# Mutating a helical minibinder against a YbaB/EbfC family protein

Target, a YbaB/EbfC family nucleoid-associated protein from Nonomuraea: MAERERRTGDPELDRLMTEFQANSQEFAGVMAEIGDVVGQAAGADDKIRVRVSASGQLLGLRIDPRAMRLGSQELAETIVELSRRATEDAARRTMELTRPYLETDSR

Starting minibinder, 70 residues: SREELKQELISEIDEYKKQLKENIAILEVQMEQIPESPTYEEVKETYEKLEGKMAEAEDLEKAVEDHFAQ

Predicted complex (target, then binder):
């Protein structure tokens, strides 16, 4: 595609497609990286660590045996809260990826 | 051929739209899960920008389709 000029017979459409191809190539890389974002959070004095996908899907959970002293109810509540905080971390990392484009996209 | 060119252009736009849809869905879930976060407003702004890019891609795709329907 990029190796030869494509023409539709409509100069304005050809111009729009060229601009699209240039802009989309740059941004497509950022979009792919968003899908790979992992968020993390730790609690209970770093004895519990949660990892989630960009959309908050649980990817990993580490519980130090000493955190079991919390009891099942507090442990469960802690993990749920850490999942929310890990999703918040994923959102921050997503914004770090996209922020340069928001700041300079109009140029 | 003319039909091959049309399909190449549409396919290229459609692939980009798929990436946008996937990321828009991610941001929608993030906004839903962190509504009280300090990060929420920036996620929302990014979501709106991606929706704008989707609308632009849809307009371009329609222009391609209309051209080849002539």
């Amino acid at each position: 595609m990029a190796e030869r000029e494509r023409r539709t017979g409509d100069p304005e459409l050809d111009r729009l497609m060229t601009e699209f191809q240039a802009n989309s190539q740059e941004f497509a890389g950022v979009m792919a990286e968003i899908g790979d974002v992992v968020g993390q959070a730790a609690g209970a004095d770093d004895k519990i660590r949660v990892r989630v996908s960009a959309s908050g899907q649980l990817l990993g959970l580490r519980i130090d045996p000493r955190a079991m002293r919390l009891g099942s109810q507090e442990l469960a509540e802690t993990i749920v809260e850490l999942s929310r905080r890990a999703t918040e971390d994923a959102a921050r990392r997503t914004m770090e990826l996209t922020r340069p484009y928001l700041e300079t996209d109009s140029r | 051929s003319r039909e091959e060119l049309k399909q190449e252009l549409i396919s290229e736009i459609d692939e980009y739209k798929k990436q946008l849809k996937e990321n828009i869905a991610i941001l929608e879930v993030q906004m839903e899960q962190i509504p009280e976060s300090p990060t929420y407003e920036e996620v929302k702004e990014t979501y709106e920008k991606l929706e704008g890019k989707m609308a632009e891609a849809e307009d371009l795709e329609k222009a391609v389709e209309d051209h080849f329907a002539q």

The site was long and mostly helical. One stretch of the target offered a hydrophobic stripe of L13, M17, F20, F27 and M31, preceded by a loop carrying R7 and T8. Another ran from T87 to L102, mixing polar side chains with A91 and M95, and a loop at A54 and S55 completed the surface. The binder lay along it as two helices joined by a short loop.

All structures and binding changes described here were computed, and none was measured in the lab. Every mutation was made in the binder, and each mutant was built on and compared with the current lead, initially the starting design.

## E12Q

E12, in helix 1, formed a hydrogen bond with target Q21. Replacing its carboxylate with an amide was predicted to be neutral, and the mutation was not kept. Q12 made the same bond, which suggests that this contact had no need of a negative charge.

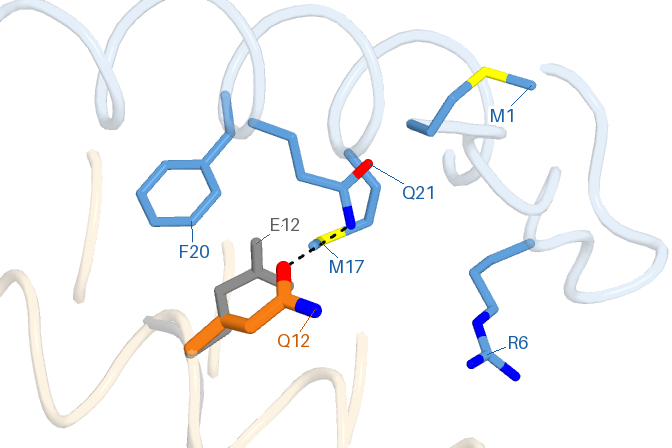
E12Q, with the old side chain in gray, the new one in orange, and target M1, R6, M17, F20 and Q21 in blue. These views use one predicted model apiece and draw its polar contacts as dashes; the description keeps to bonds found in a majority of the models.

## E8A + L50T

E8, in helix 1, only grazed target R6, while L50, in helix 2, rested against target F27. Shortening both left the modelled interaction about as strong as before, and the current lead stood.

A8 stayed at the fringe, and T50 had no consistent partner. Binder L20 and N23 picked up target F27, as Y16 and L20 let go of target M31. Helix 1 may thus have covered the ring that L50 had vacated.

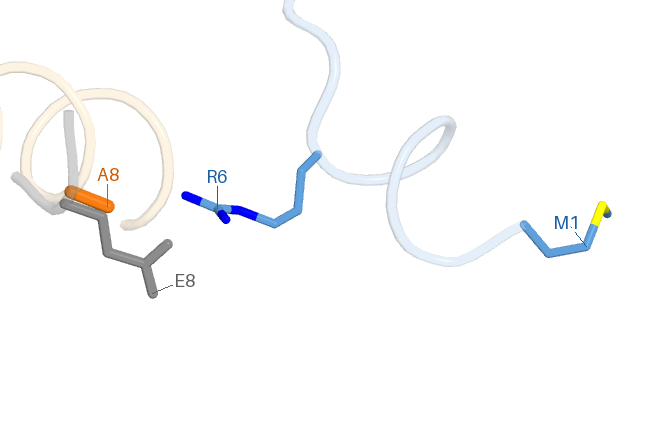
E8A beside target M1 and R6.

## Y16T + F68Y

The ring of Y16 spanned target F20, S24 and M31, and F68, near the end of helix 2, lay against target T8. This mutant underperformed in silico and was dropped.

T16 still reached target F20 and hydrogen-bonded to S24, but both it and binder L20 lost target M31. Y68 kept the contact with target T8. A threonine covers much less of a hydrophobic stripe than a tyrosine does, so Y16T is the likelier cause, although it was not tested alone.

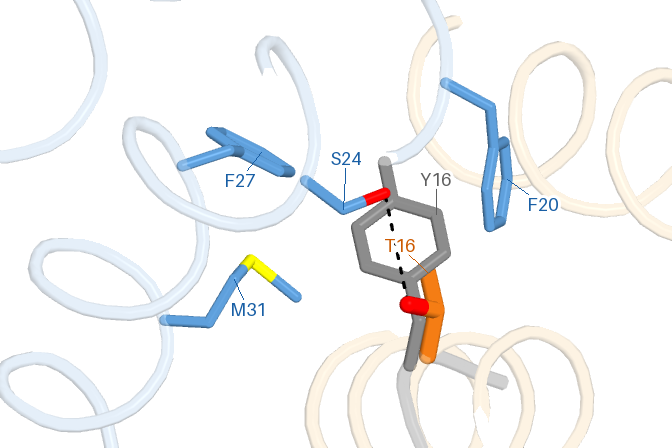
Y16T among target F20, S24, F27 and M31.

## L5I + E8K

L5 sat against target R6, R7 and T8, with E8 at the edge of that patch. Moving the branch point of the first and reversing the charge of the second was predicted to be harmless but brought no gain, so neither was retained.

I5 merely brushed target R6 and R7, K8 remained marginal, and binder K53 lost its salt bridge to target D105. Apparently neither that bridge nor a snug fit at position 5 was essential.

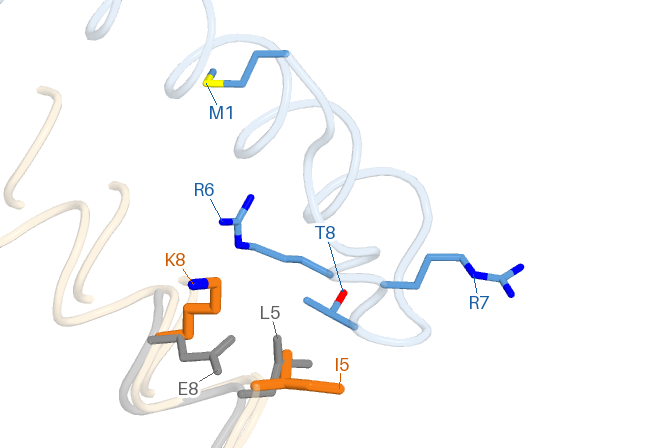
L5I + E8K with target M1, R6, R7 and T8.

## E12M + T46I

Here two polar residues became hydrophobic: E12, the partner of target Q21, and T46, which touched target M95 and T98 from helix 2. The mutant was expected to be a weaker binder and was set aside.

M12 gave up the hydrogen bond for only glancing contacts. I46 met target M95 and L102, but nearby the salt bridge from binder E42 to target R99 disappeared, and binder V43 shifted from target M95 to A91. The extra hydrophobic surface probably failed to repay the lost polar interactions, though either mutation could have been responsible.

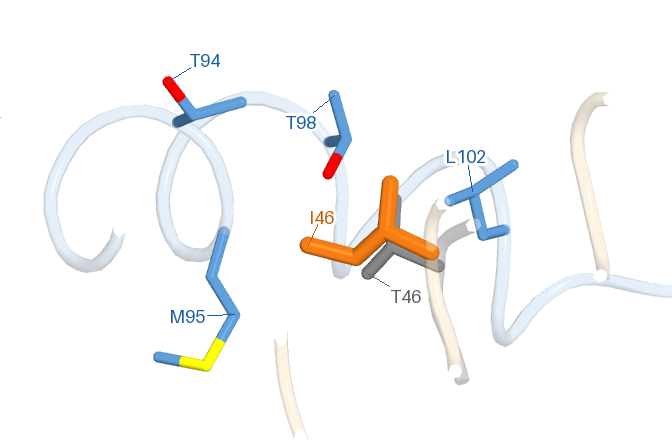
T46I facing target T94, M95, T98 and L102.

## I26L

I26, in helix 1, contacted target I34 and A54. Exchanging it for its isomer leucine was predicted to be beneficial, and this mutant became the current lead.

L26 lay against the target loop at A54 and S55. Further along the helix, binder Q19 and L20 gained target F27 and Y16 hydrogen-bonded to target Y101, while Y16 and L20 released target M31. Leucine branches further from the backbone and is more at home in a helix, and it may have let helix 1 settle differently along the stripe.

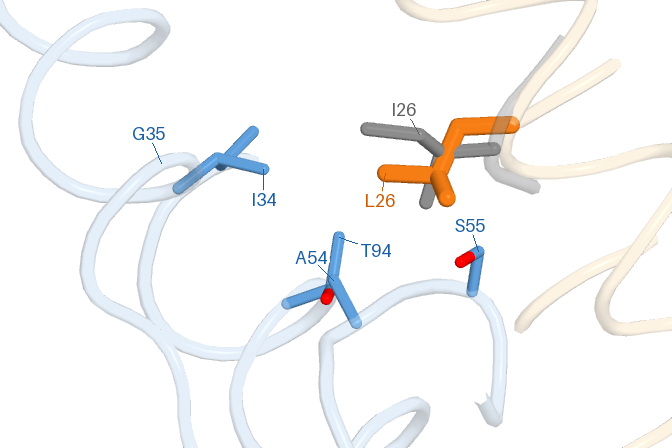
I26L with target I34, G35, A54, S55 and T94.

## L5H + T39Y

In the current lead, L5 touched target T8, and T39, at the start of helix 2, touched target A91. With rings at both positions the modelled interaction got much weaker, and the pair was discarded.

H5 met target R6 and bonded to the backbone of R7, while Y39 lay on target R92 and M95. The contacts of binder Y16 with target Y101 and binder Q19 with target F27, both gained with I26L, were lost. Tyrosine may have been too large for the spot over target A91, displacing the binder, but the histidine cannot be ruled out.

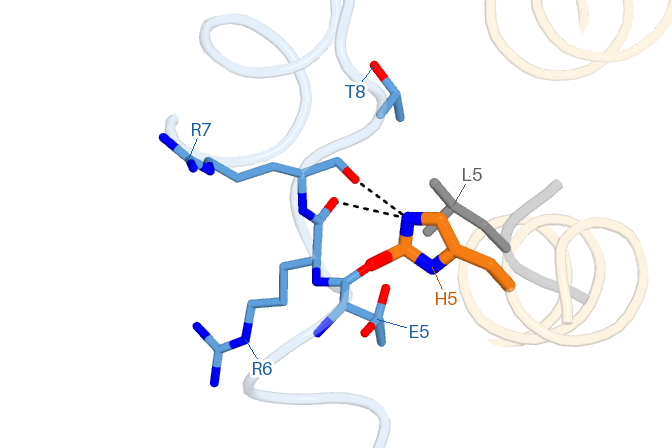
L5H alongside target E5, R6, R7 and T8.

## N23A + E48A

N23 faced target F27 and M31, whereas E48, in helix 2, had no lasting contact with the target. The double alanine mutant outperformed the current lead in silico and replaced it, with I26L still on board.

A23 touched only target M31, A48 stayed out of the interface, and no new contact appeared to explain the gain. Plausibly it helped to remove an amide from a hydrophobic surface, where shedding its water is costly. Alanine also favors helices, so either mutation could have contributed.

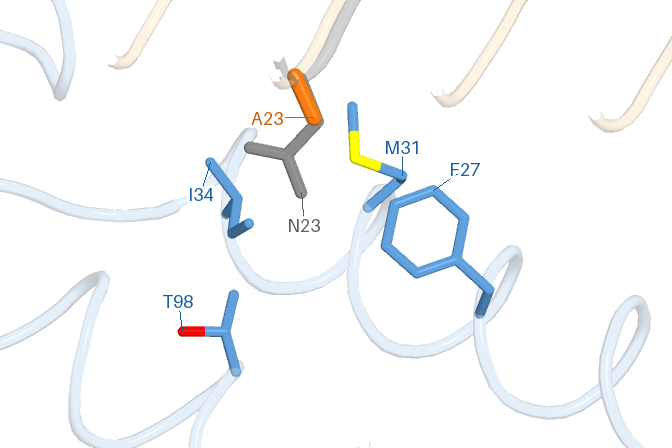
N23A near target F27, M31, I34 and T98.

## L27Q + F68V

L27 leaned on target M95, and F68 on target T8. Making the first polar and the second smaller was predicted to be deleterious, so the current lead was unchanged.

Q27 only skimmed target T98, and V68 had no stable contact. The early part of helix 1 also rearranged, with E12 losing its bond to target Q21. Both mutations removed nonpolar packing, and the cost may have come from either.

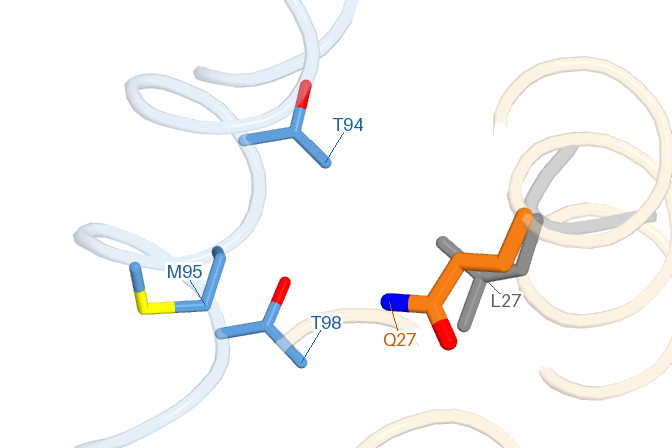
L27Q opposite target T94, M95 and T98.

## E8Q + E22K

Both glutamates were peripheral, E8 just reaching target R6 and E22 just reaching target M31. Neutralizing one and reversing the other made no real difference to predicted binding, and they were not carried forward. The new side chains were equally marginal, and binder Q19 lost its contact with target A28. Charge seemed to count for little at these positions.

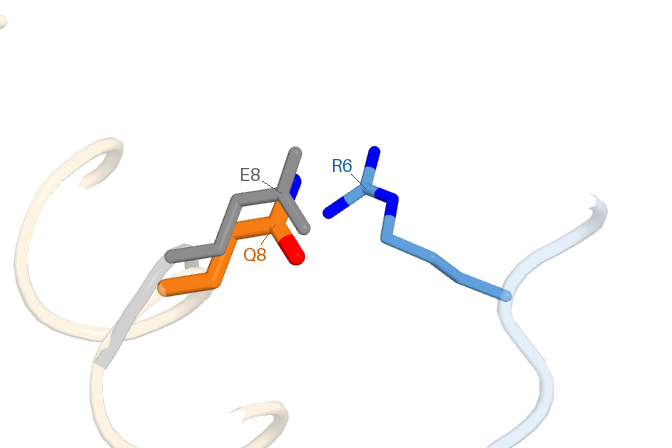
E8Q next to target R6.

## Q30W + Q33A

Q30 bridged two parts of the target, hydrogen-bonding to the backbone of A54 and to T94 while touching A91. Binder Q33 bonded to the backbone of target S55 and lay against T87. Replacing both glutamines was predicted to be harmful, and the mutant was rejected.

W30 kept the bond to target A54 and rested on A91 and T94, but no longer bonded to the threonine. A33 hardly reached the target, and binder V29, I34 and P35 also lost contacts. Glutamine can both donate and accept hydrogen bonds, which probably suited this polar corner, though the two changes were not separated.

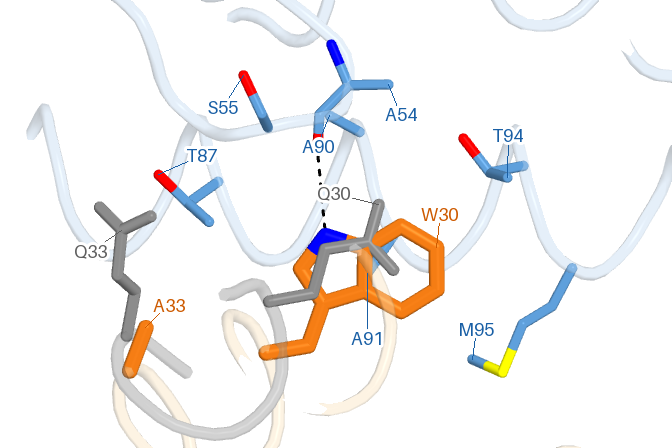
Q30W + Q33A among target A54, S55, T87, A90, A91, T94 and M95.

## E22A

E22, at the margin of target M31, was trimmed to alanine. The change was predicted to be neutral and was not adopted. A22 made the same faint contact. Together with the earlier lysine, this suggests that the side chain here contributed little.

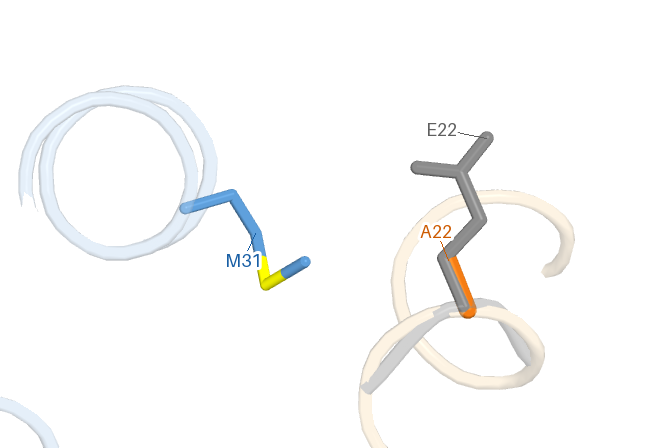
E22A beside target M31.

## I13M + L27K

I13 nestled against target M17 and F20, and L27 against target M95. With methionine and lysine in their places the modelled interaction got weaker, and the current lead stayed.

M13 kept both partners. K27 left target M95 and hydrogen-bonded to T94, which lost its bond with binder Q30. The lysine may have competed with that glutamine while giving up a hydrophobic contact. Both polar replacements of L27 thus lost target M95, though each came with a second mutation.

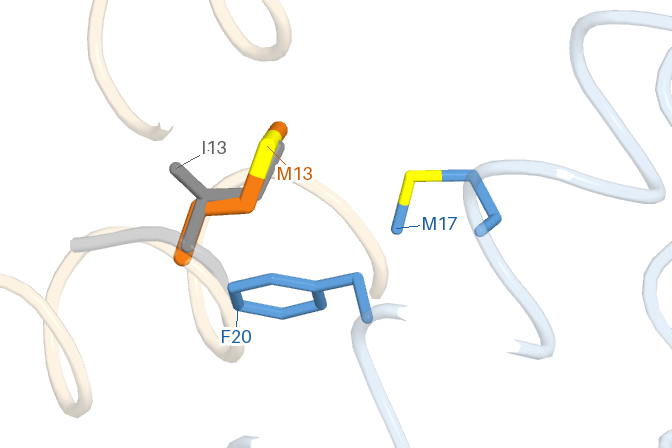
I13M with target M17 and F20.

## I13V + I34K

This mutant shortened I13, the partner of target M17 and F20, and put a charge at I34, the loop residue lying on target T87 and E88. It was expected to be a weaker binder and was not kept.

V13 reached only target F20. K34 found no regular partner, not even the acidic target E88, and binder L27, V29 and Q30 lost contacts as well. I34 may have helped seat this end of the binder, although the smaller valine could also have mattered.

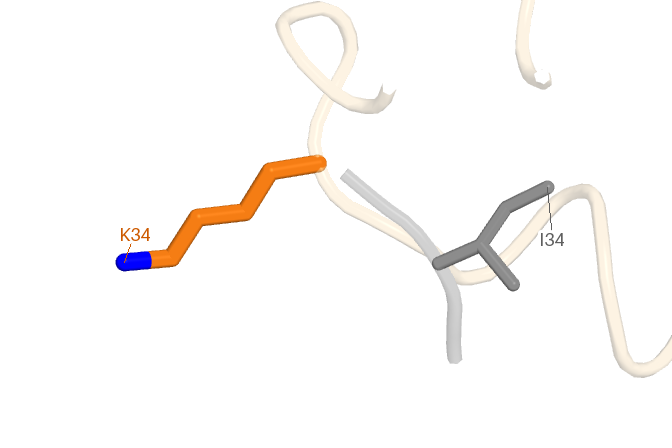
I34K, with the old binder laid onto the new pose and no target residue near enough to be drawn.

## L60P

L60, in helix 2, contacted target M17 and F20. Proline there was predicted to be harmless, though it did not displace the current lead.

P60 touched target L16 and F20, while target R7 gained a contact with binder L9 and a salt bridge with E12, which perhaps compensated. Proline lacks the backbone hydrogen that a helix uses for bonding, so I would treat this tolerance cautiously.

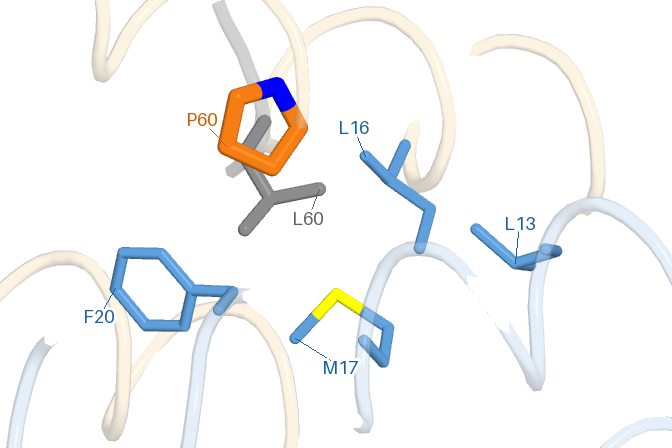
L60P facing target L13, L16, M17 and F20.

## L50F

L50, which rested on target F27, was enlarged to phenylalanine. The mutant performed about as well as the current lead in silico and was not retained.

F50 reached target F27, T98, Y101 and L102, but binder L27 lost target M95. Since the earlier mutant with threonine was also neutral, the amount of contact at position 50 did not appear to limit the predicted interaction.

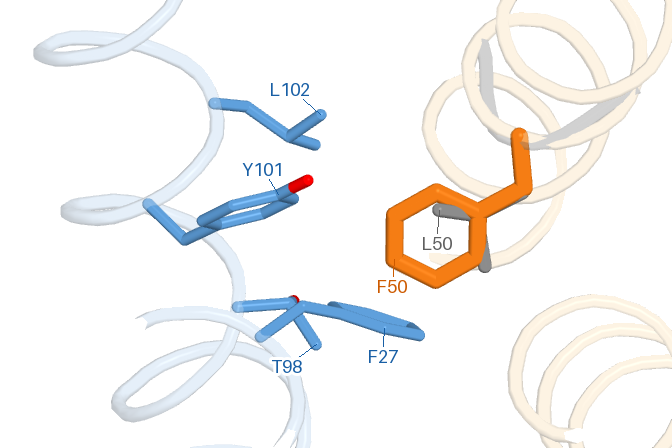
L50F among target F27, T98, Y101 and L102.

## I26L + N23A + E48A

The best design carried these three mutations and was expected to be a much stronger binder than the starting one, with a confidently predicted interface.

Final sequence: SREELKQELISEIDEYKKQLKEAIALLEVQMEQIPESPTYEEVKETYAKLEGKMAEAEDLEKAVEDHFAQ

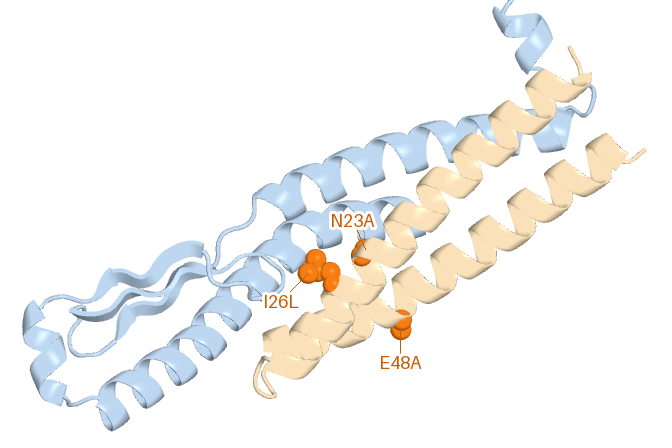
The final complex, with the target in pale blue, the binder in pale orange, and the side chains of I26L + N23A + E48A as orange spheres.

The predictions favored a binder that covers the target's stripe from M17 to M31 with a largely hydrophobic helix face. In the best design, that meant aliphatic L9, I13 and L20, and an aromatic Y16 whose hydroxyl could bond to target N23 and Y101. Leucine was preferred to isoleucine at binder position 26, against target A54 and S55, and this was the only gain traced to a single mutation. Alanine at 23 was favored in combination with alanine at 48.

Around the binder's loop, the favored design mixed polar and nonpolar contacts. Binder Q30 and Q33 bonded to the target's loop backbone, with Q30 also reaching target T94, and binder E42 paired with target R99. Hydrophobic L27 and I34 covered target M95 and T87, and a small T39 sat over target A91.

The predictions argued against polar residues at binder positions 27 and 34, a small one at 16, replacing Q30 and Q33 together, making 12 and 46 both hydrophobic, and above all L5H + T39Y. Mutants that altered I13 or F68 also fared worse, but all these warnings rest on paired mutations. Positions 8, 22 and 50 were permissive: neither changing charge at the rim nor adding bulk at 50 made the modelled interaction stronger.